The target is a transthyretin-like family protein from Strongyloides, possibly a single domain of it: MYFLILIFLLINFYTLDGRYQYITVTGRFLCKGEPLKYIDVALKDDDLLDWELITTGRTDYTGVFNISGKHEEFFPLRPYVEVLVACCKYVDEDFCEFNFFKKFMPFYKVTFFGSETFYSFGDIEVAQSQ

The starting binder is a nanobody: EVQLQASGGGFVQPGGSLRLSCAASGANFEYSYIGWFRQAPGKEREFVSAISLGGGTNHYYADSVKGRFTISRDNSKNTVYLQMNSLRAEDTATYYCAWLDLSLPGSGFQYWGQGTQVTVSS

The predicted pose of the binder on its target:
């Protein structure tokens, strides 16, 4: 009785979230200081052999995103957010084109048995200063 | 397999109008964008306009076409339109529609349709 209950608890604990890494990221996208309102945001994991979409979301009228997802990976996550913007690469350019923009989390977290990561990118200015 | 069918090009006088169409079929549209690009002889291909197909309804324009060109979509037909008004000789080019899926690897648009010729001349 006790041994079977312990095995059942161990199996459930081991299998429930042991294969998933949970991540929530927040931030604000800006172009030359102005919010990038209502744009799609992809949260992706950059694995050396492959990459996967973790989740998508959208910025609000202030340029803020707050998106959560799970990833069925056993290796370290290398998460980044990606958007498509019409914003200059440099703040002093007269013409801006439609471009990809990516921002990586500054570090990995590694777990083998379920984890939760919360990270704020803060303000993300997509136009660079020179 | 993604397939793009661009149409609506032609010959028009300066100040005239044309409407380009890009019909898309194939893959999932949830994270997708349709973009219009153009290339004149001897010049590099340049961005003209783009629109989201999925949850966000975002419109993008190159500065050179703002106020003259309007991009729109018809969700029921999976078709994107580029209404080109107040056309100028500088708008003469081969126009391409292209498809981007934000959920795929890499950068830039992944699938390109055949071009349609727009000629603006008196």
């Amino acid at each position: 009785m006790y041994f079977l209950i312990l095995i059942f608890l161990l199996i459930n604990f081991y299998t429930l979230d042991g294969r998933y890494q949970y991540i929530t990221v927040t931030g604000r996208f800006l172009c030359k200081g102005e919010p990038l309102k209502y744009i799609d945001v992809a949260l992706k994991d950059d694995d050396l052999l492959d990459w996967e979409l973790i989740t998508t979301g959208r910025t609000d009228y202030t340029g803020v995103f707050n998106i959560s997802g799970k990833h069925e990976e056993f290796f370290p996550l290398r998460p980044y957010v990606e958007v498509l913007v019409a914003c200059c690469k440099y703040v002093d350019e007269d013409f801006c084109e439609f471009n990809f923009f990516k921002k990586f989390m500054p570090f990995y977290k590694v777990t083998f048995f379920g984890s939760e990561t919360f990270y704020s990118f803060g303000d993300i200015e997509v136009a660079q200063s020179q | 397999e993604v397939q793009l069918q661009a149409s609506g090009g032609g010959f028009v006088q300066p100040g005239g109008s044309l409407r380009l169409s890009c019909a898309a079929s194939g893959a999932n549209f949830e994270y997708s964008y349709i973009g219009w690009f153009r290339q004149a002889p001897g010049k590099e291909r340049e961005f003209v306009s783009a629109i989201s197909l999925g949850g966000g309804t975002n419109h993008y324009y190159a500065d050179s076409v703002k106020g003259r060109f309007t991009i729109s979509r018809d969700n029921s037909k999976n078709t994107v339109y580029l209404q080109m008004n107040s056309l100028r000789a500088e708008d003469t080019a081969t126009y391409y529609c292209a498809w981007l899926d934000l959920s795929l690897p890499g950068s830039g648009f992944q699938y390109w349709g055949q071009g349609t010729q727009v000629t603006v001349s008196s």

The site lies mostly on β-strands, where the target offers a hydrophobic patch (Leu84, Ala86, Phe98, Phe100) alongside charged Asp40, Lys44 and Glu82. With each chain numbered sequentially, the binder's framework residues Phe47 and Tyr60, CDR2 Ala50 and CDR3 Leu100 cover that patch. Its CDR1 Tyr33 hydrogen-bonds to target Asp40, while CDR3 reaches across to target Lys44 and Trp51. All structures and outcomes here come from prediction, with nothing measured at the bench.

The starting design is the current lead for the first trial, Ser103Arg in CDR3, which leaves the modelled interface essentially unchanged. Serine rests against target Leu53; arginine also reaches Thr56, but its charge finds no partner.

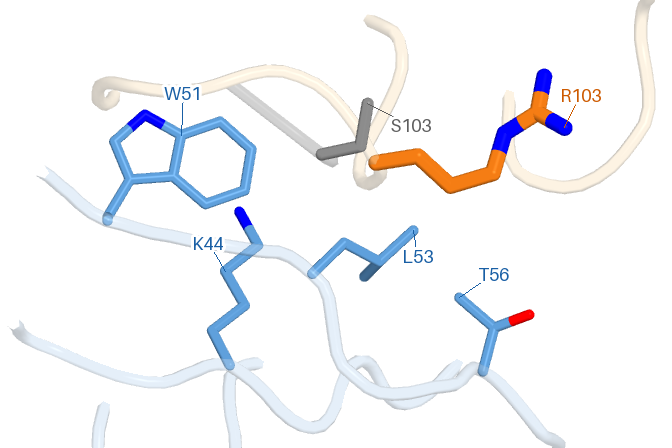
Ser103Arg with target Lys44, Trp51, Leu53 and Thr56; close-ups show the old side chain gray, the new orange and the target blue. These views use one predicted model apiece and draw its polar contacts as dashes; the description keeps to bonds found in a majority of the models.

Combining Leu100Phe with Ser103Arg also makes no appreciable difference. The new ring meets target Phe100 but gives up leucine's contact with Leu84, and the arginine stays on target Leu53.

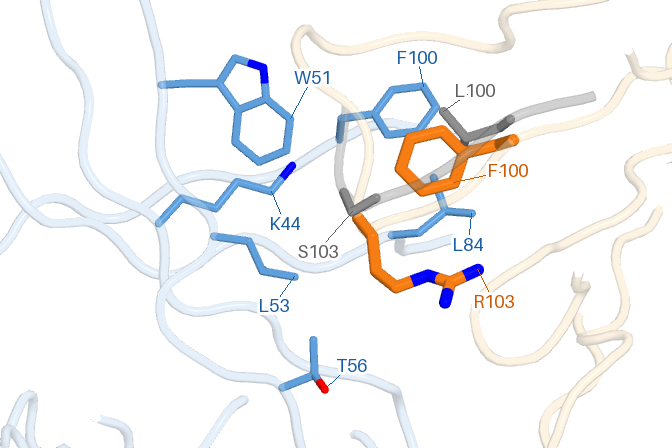
Leu100Phe and Ser103Arg with target Trp51, Leu53, Leu84 and Phe100.

With Tyr31Ser and Tyr33Arg in CDR1, the modelled interface deteriorates sharply. The variant cannot be placed reliably. The original rings lie against target Thr56 and Leu84 respectively, and arginine, though a plausible partner for target Asp40, may replace Tyr33's flat surface poorly. Either substitution could be responsible.

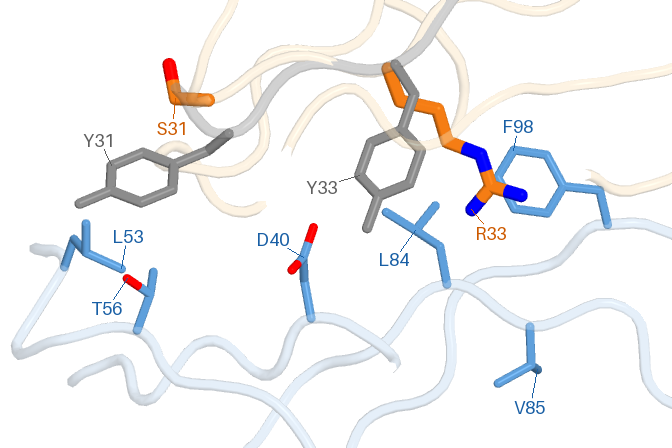
Tyr31Ser and Tyr33Arg laid onto the earlier pose, near target Asp40, Thr56 and Leu84.

Tyr31Met alone holds the modelled interface steady. Methionine keeps the contact with target Thr56 and adds Asp40, so a ring seems dispensable here.

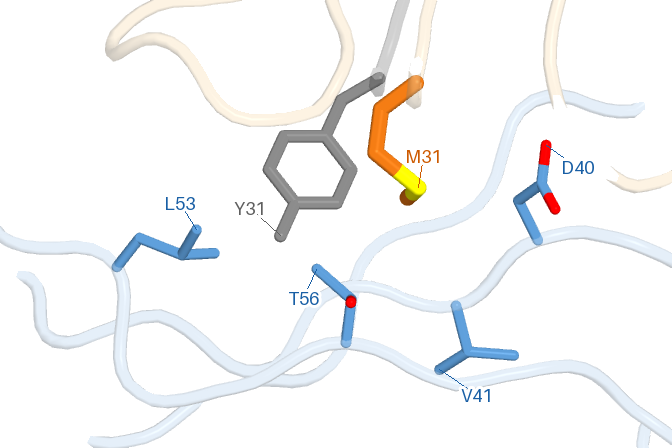
Tyr31Met with target Asp40, Val41, Leu53 and Thr56.

Tyr31Phe is similarly neutral. It touches the same two target residues as methionine, suggesting that the hydroxyl contributes little. Tyrosine stays.

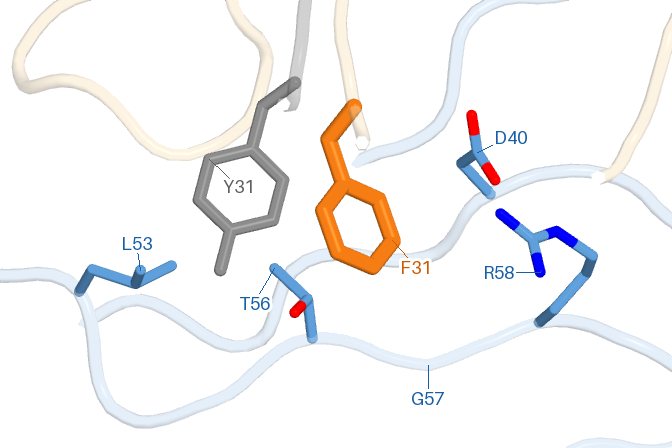
Tyr31Phe with target Asp40, Thr56 and Arg58.

Ser52Thr in CDR2 makes the modelled interface deteriorate severely. Serine only grazes target Asp40, yet one added methyl leaves no dependable placement. The contacts do not explain this, though a branched side chain might crowd the loop.

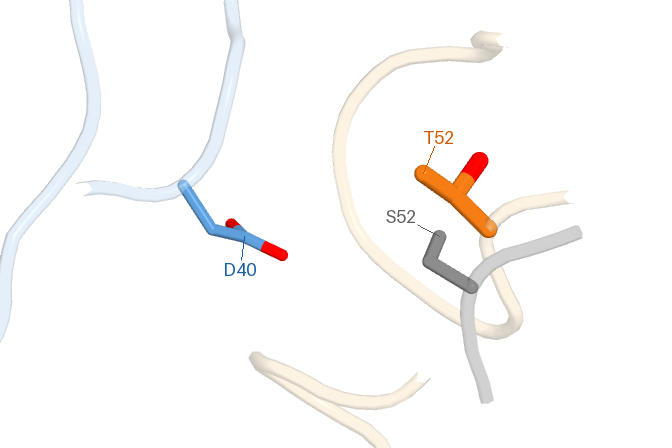
Ser52Thr beside target Asp40.

When Tyr33Leu is paired with Leu100Ile, the modelled interface again deteriorates greatly. No trustworthy complex emerges. Both original side chains touch target Leu84, and leucine at position 33 cannot supply tyrosine's hydrogen bond to target Asp40.

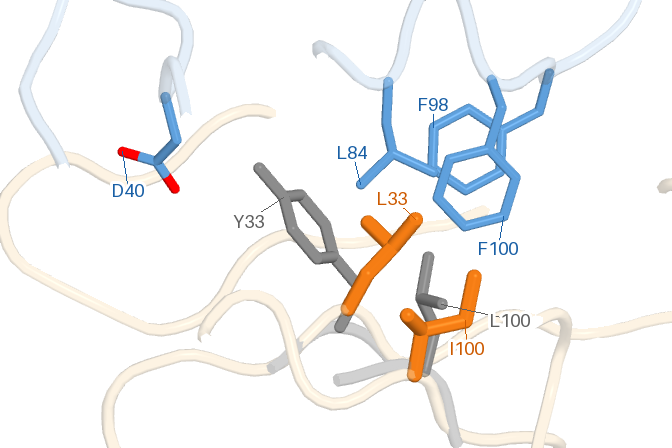
Tyr33Leu and Leu100Ile laid onto the earlier pose, with target Asp40, Leu84, Phe98 and Phe100.

On its own, Leu100Ile leaves the modelled interface about level. Isoleucine covers target Leu84 and Phe100 just as leucine does. That points to Tyr33Leu as the likely problem in the previous trial.

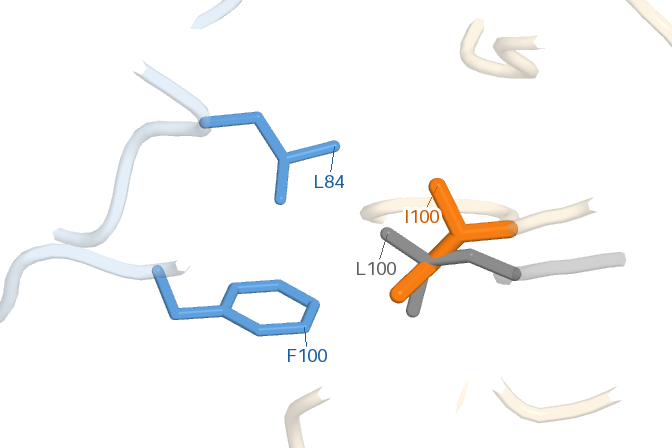
Leu100Ile with target Leu84 and Phe100.

The next trial joins Leu100Phe to Gln110Ala, both in CDR3, and the modelled interface improves. The ring now spans target Leu84, Phe98 and Phe100, a natural setting for an aromatic group. Binder Tyr33 gains target Phe98 and binder Phe47 gains Ala86, although binder Asn58 loses a hydrogen bond and Ser107 and Phe109 loosen their hold on the patch. Position 110 makes no lasting target contact before or after. Since Leu100Phe was neutral alongside Ser103Arg, and Gln110Ala is untested alone, the credit belongs to the pair. Both are carried into the current lead.

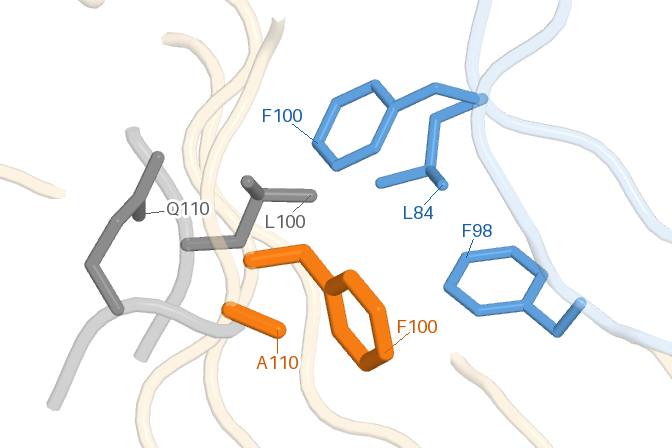
Leu100Phe and Gln110Ala, with target Leu84, Phe98 and Phe100.

Phe109Met in CDR3 has little effect on the modelled interface. Either side chain only brushes target Phe100, so there is apparently little to gain or lose.

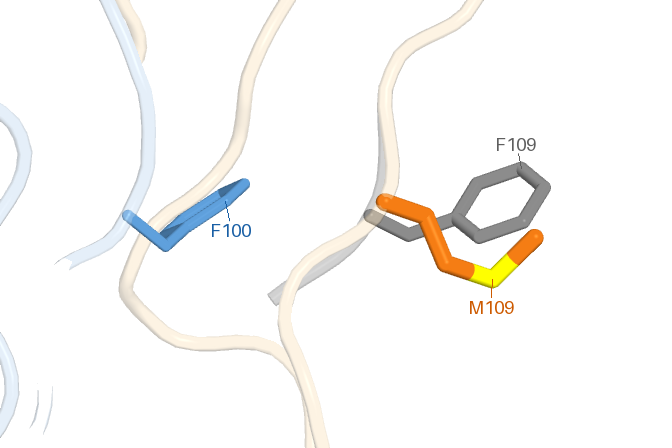
Phe109Met beside target Phe100.

Under Tyr33Phe, the modelled interface deteriorates. The ring still sits on target Leu84 and Phe98, but the hydrogen bond to Asp40 disappears with the hydroxyl. Binder Asn58 regains its bond to the backbone of target Tyr38, apparently without compensating. Tyrosine seems to suit this spot because it serves both the carboxylate and the hydrophobic patch.

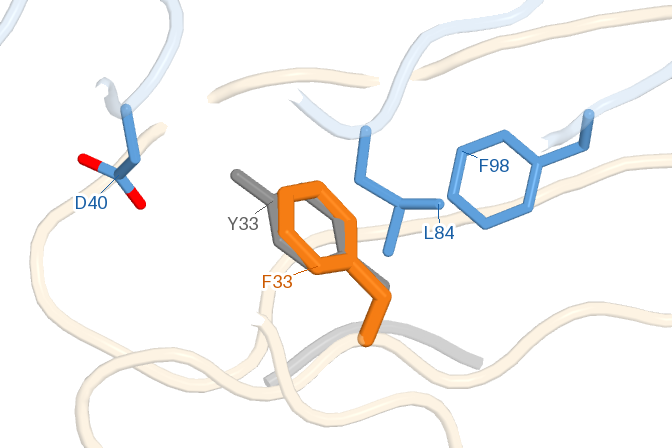
Tyr33Phe with target Asp40, Leu84 and Phe98.

Ser103Glu together with Ser107Leu, both in CDR3, brings a large deterioration of the modelled interface. Glutamate lies against target Leu53, a poor partner for a charge. Leucine touches target Asn99 and forfeits the hydrogen bond that Ser107 makes to target Lys102 in the current lead. Either change might outweigh the new salt bridge between binder Glu30 and target Arg58.

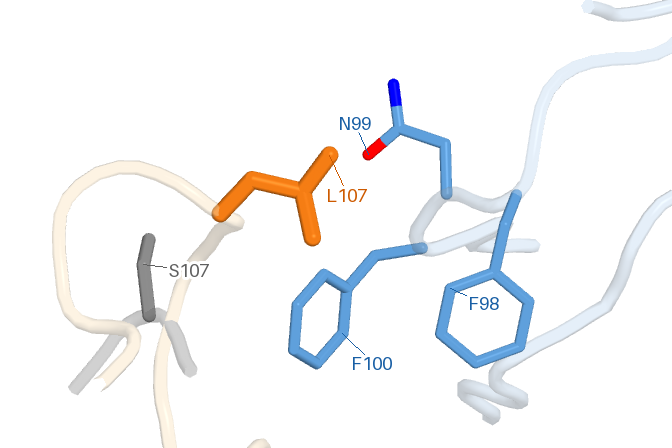
Ser107Leu with target Phe98, Asn99 and Phe100, the old binder laid onto the new pose.

With Leu104Gly in CDR3, the modelled interface improves. In the current lead this position holds target Lys44 through a backbone hydrogen bond, which glycine preserves. Binder Ser107 meanwhile trades its bond to target Lys102 for a backbone hydrogen bond to Glu82. Glycine's flexibility may let the loop settle more comfortably, and the substitution joins the current lead.

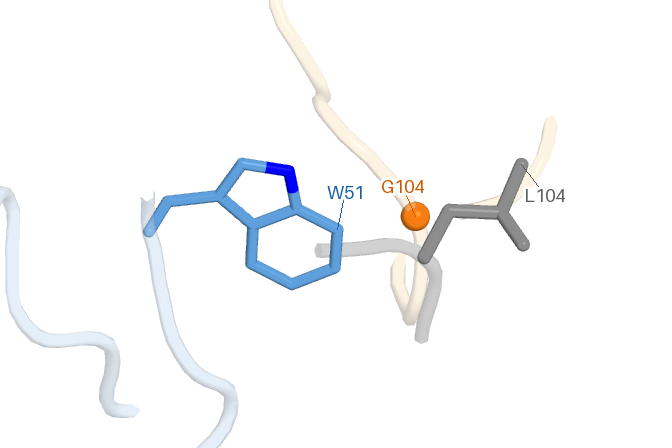
Leu104Gly beside target Trp51.

Introducing Leu102Phe and Ser107Ile into CDR3 causes the modelled interface to deteriorate steeply. The binding arrangement becomes uncertain. Leu102 nestles among target Asp40, Val41, Ala42, Glu82, Val83 and Phe100, with its backbone bonded to Lys44, so a ring may not fit. Isoleucine could also disturb the backbone bond from position 107 to target Glu82; this trial cannot separate the two.

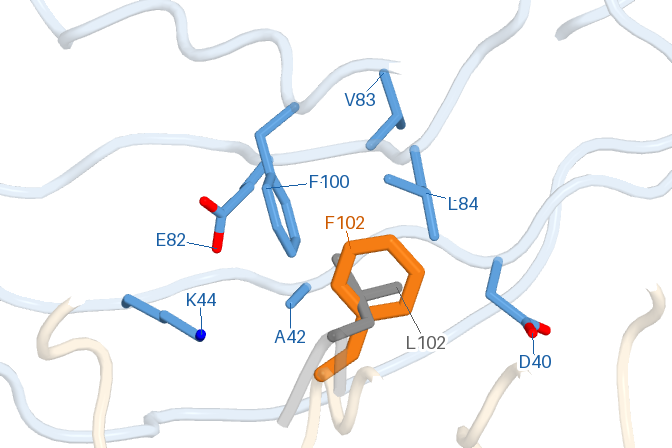
Leu102Phe with target Asp40, Ala42, Lys44, Glu82, Val83 and Phe100.

Phe100Ile with Asp101Phe, again in CDR3, yields a major deterioration of the modelled interface. The variant has no convincing position on the target. It removes the ring that spans the hydrophobic patch and adds one where aspartate only skims target Phe100. Isoleucine was tolerated earlier, which casts suspicion on Asp101Phe, but that was in a different version of the loop.

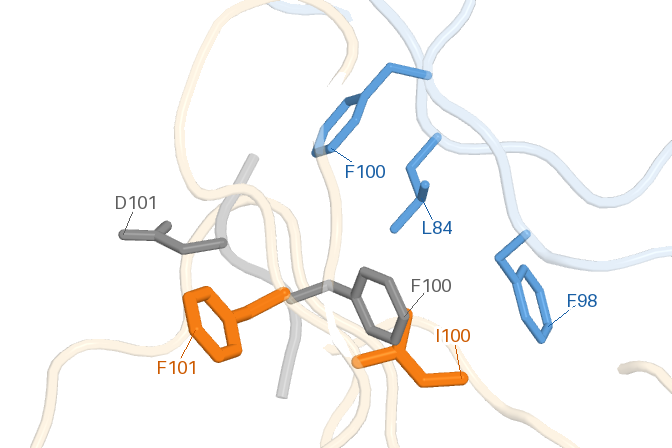
Phe100Ile and Asp101Phe with target Leu84, Phe98 and Phe100.

For Ala50Met in CDR2, the modelled interface deteriorates markedly. Methionine keeps target Phe98 and adds Leu84, and binder Phe37 comes into contact with target Phe98. However, binder Tyr33 and Tyr60 both lose that ring, and binder Ser107 loses its bond to target Glu82. The longer side chain probably pushes its neighbours out of place.

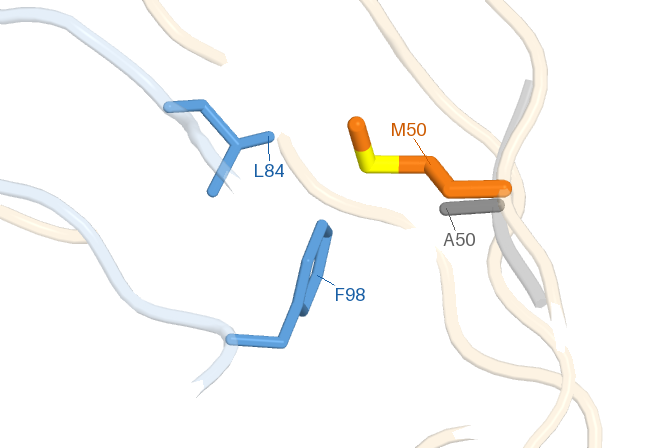
Ala50Met with target Leu84 and Phe98.

The best design overall carries Leu100Phe, Leu104Gly and Gln110Ala. Its modelled interface is greatly improved over the start, though predicted with only moderate confidence: EVQLQASGGGFVQPGGSLRLSCAASGANFEYSYIGWFRQAPGKEREFVSAISLGGGTNHYYADSVKGRFTISRDNSKNTVYLQMNSLRAEDTATYYCAWFDLSGPGSGFAYWGQGTQVTVSS

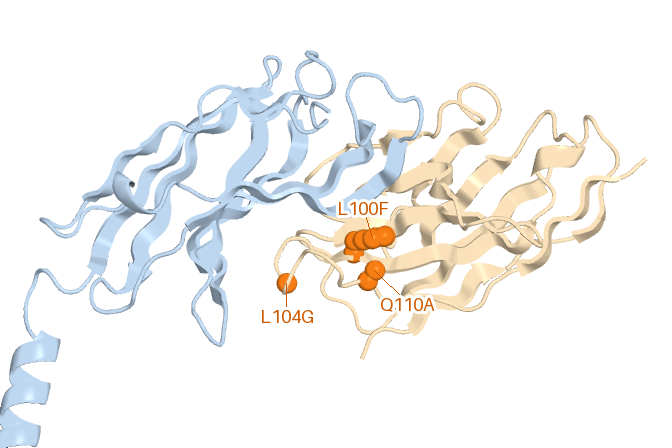
The final complex, target pale blue and binder pale orange, with side chains that differ from the start as orange spheres.

The predictions favor a binder that covers target Leu84, Ala86, Phe98 and Phe100 with aromatic side chains: Tyr33, Phe47, Tyr60 and, at least in company with Ala110, Phe100. Binder position 33 is best served by tyrosine, whose hydroxyl also reaches target Asp40. In CDR3, the preferred arrangement keeps Leu102 in its snug site and glycine at 104, with backbone hydrogen bonds to target Lys44 and Glu82.

Binder positions 31 and 109 tolerate the hydrophobic replacements tried, and 103 accepts arginine, all without predicted gain. The models disfavor enlarging Ala50 or Ser52 and removing Tyr33's hydroxyl. They also argue for caution with bulky hydrophobic residues at 101, 102 and 107, although those were tried only in pairs.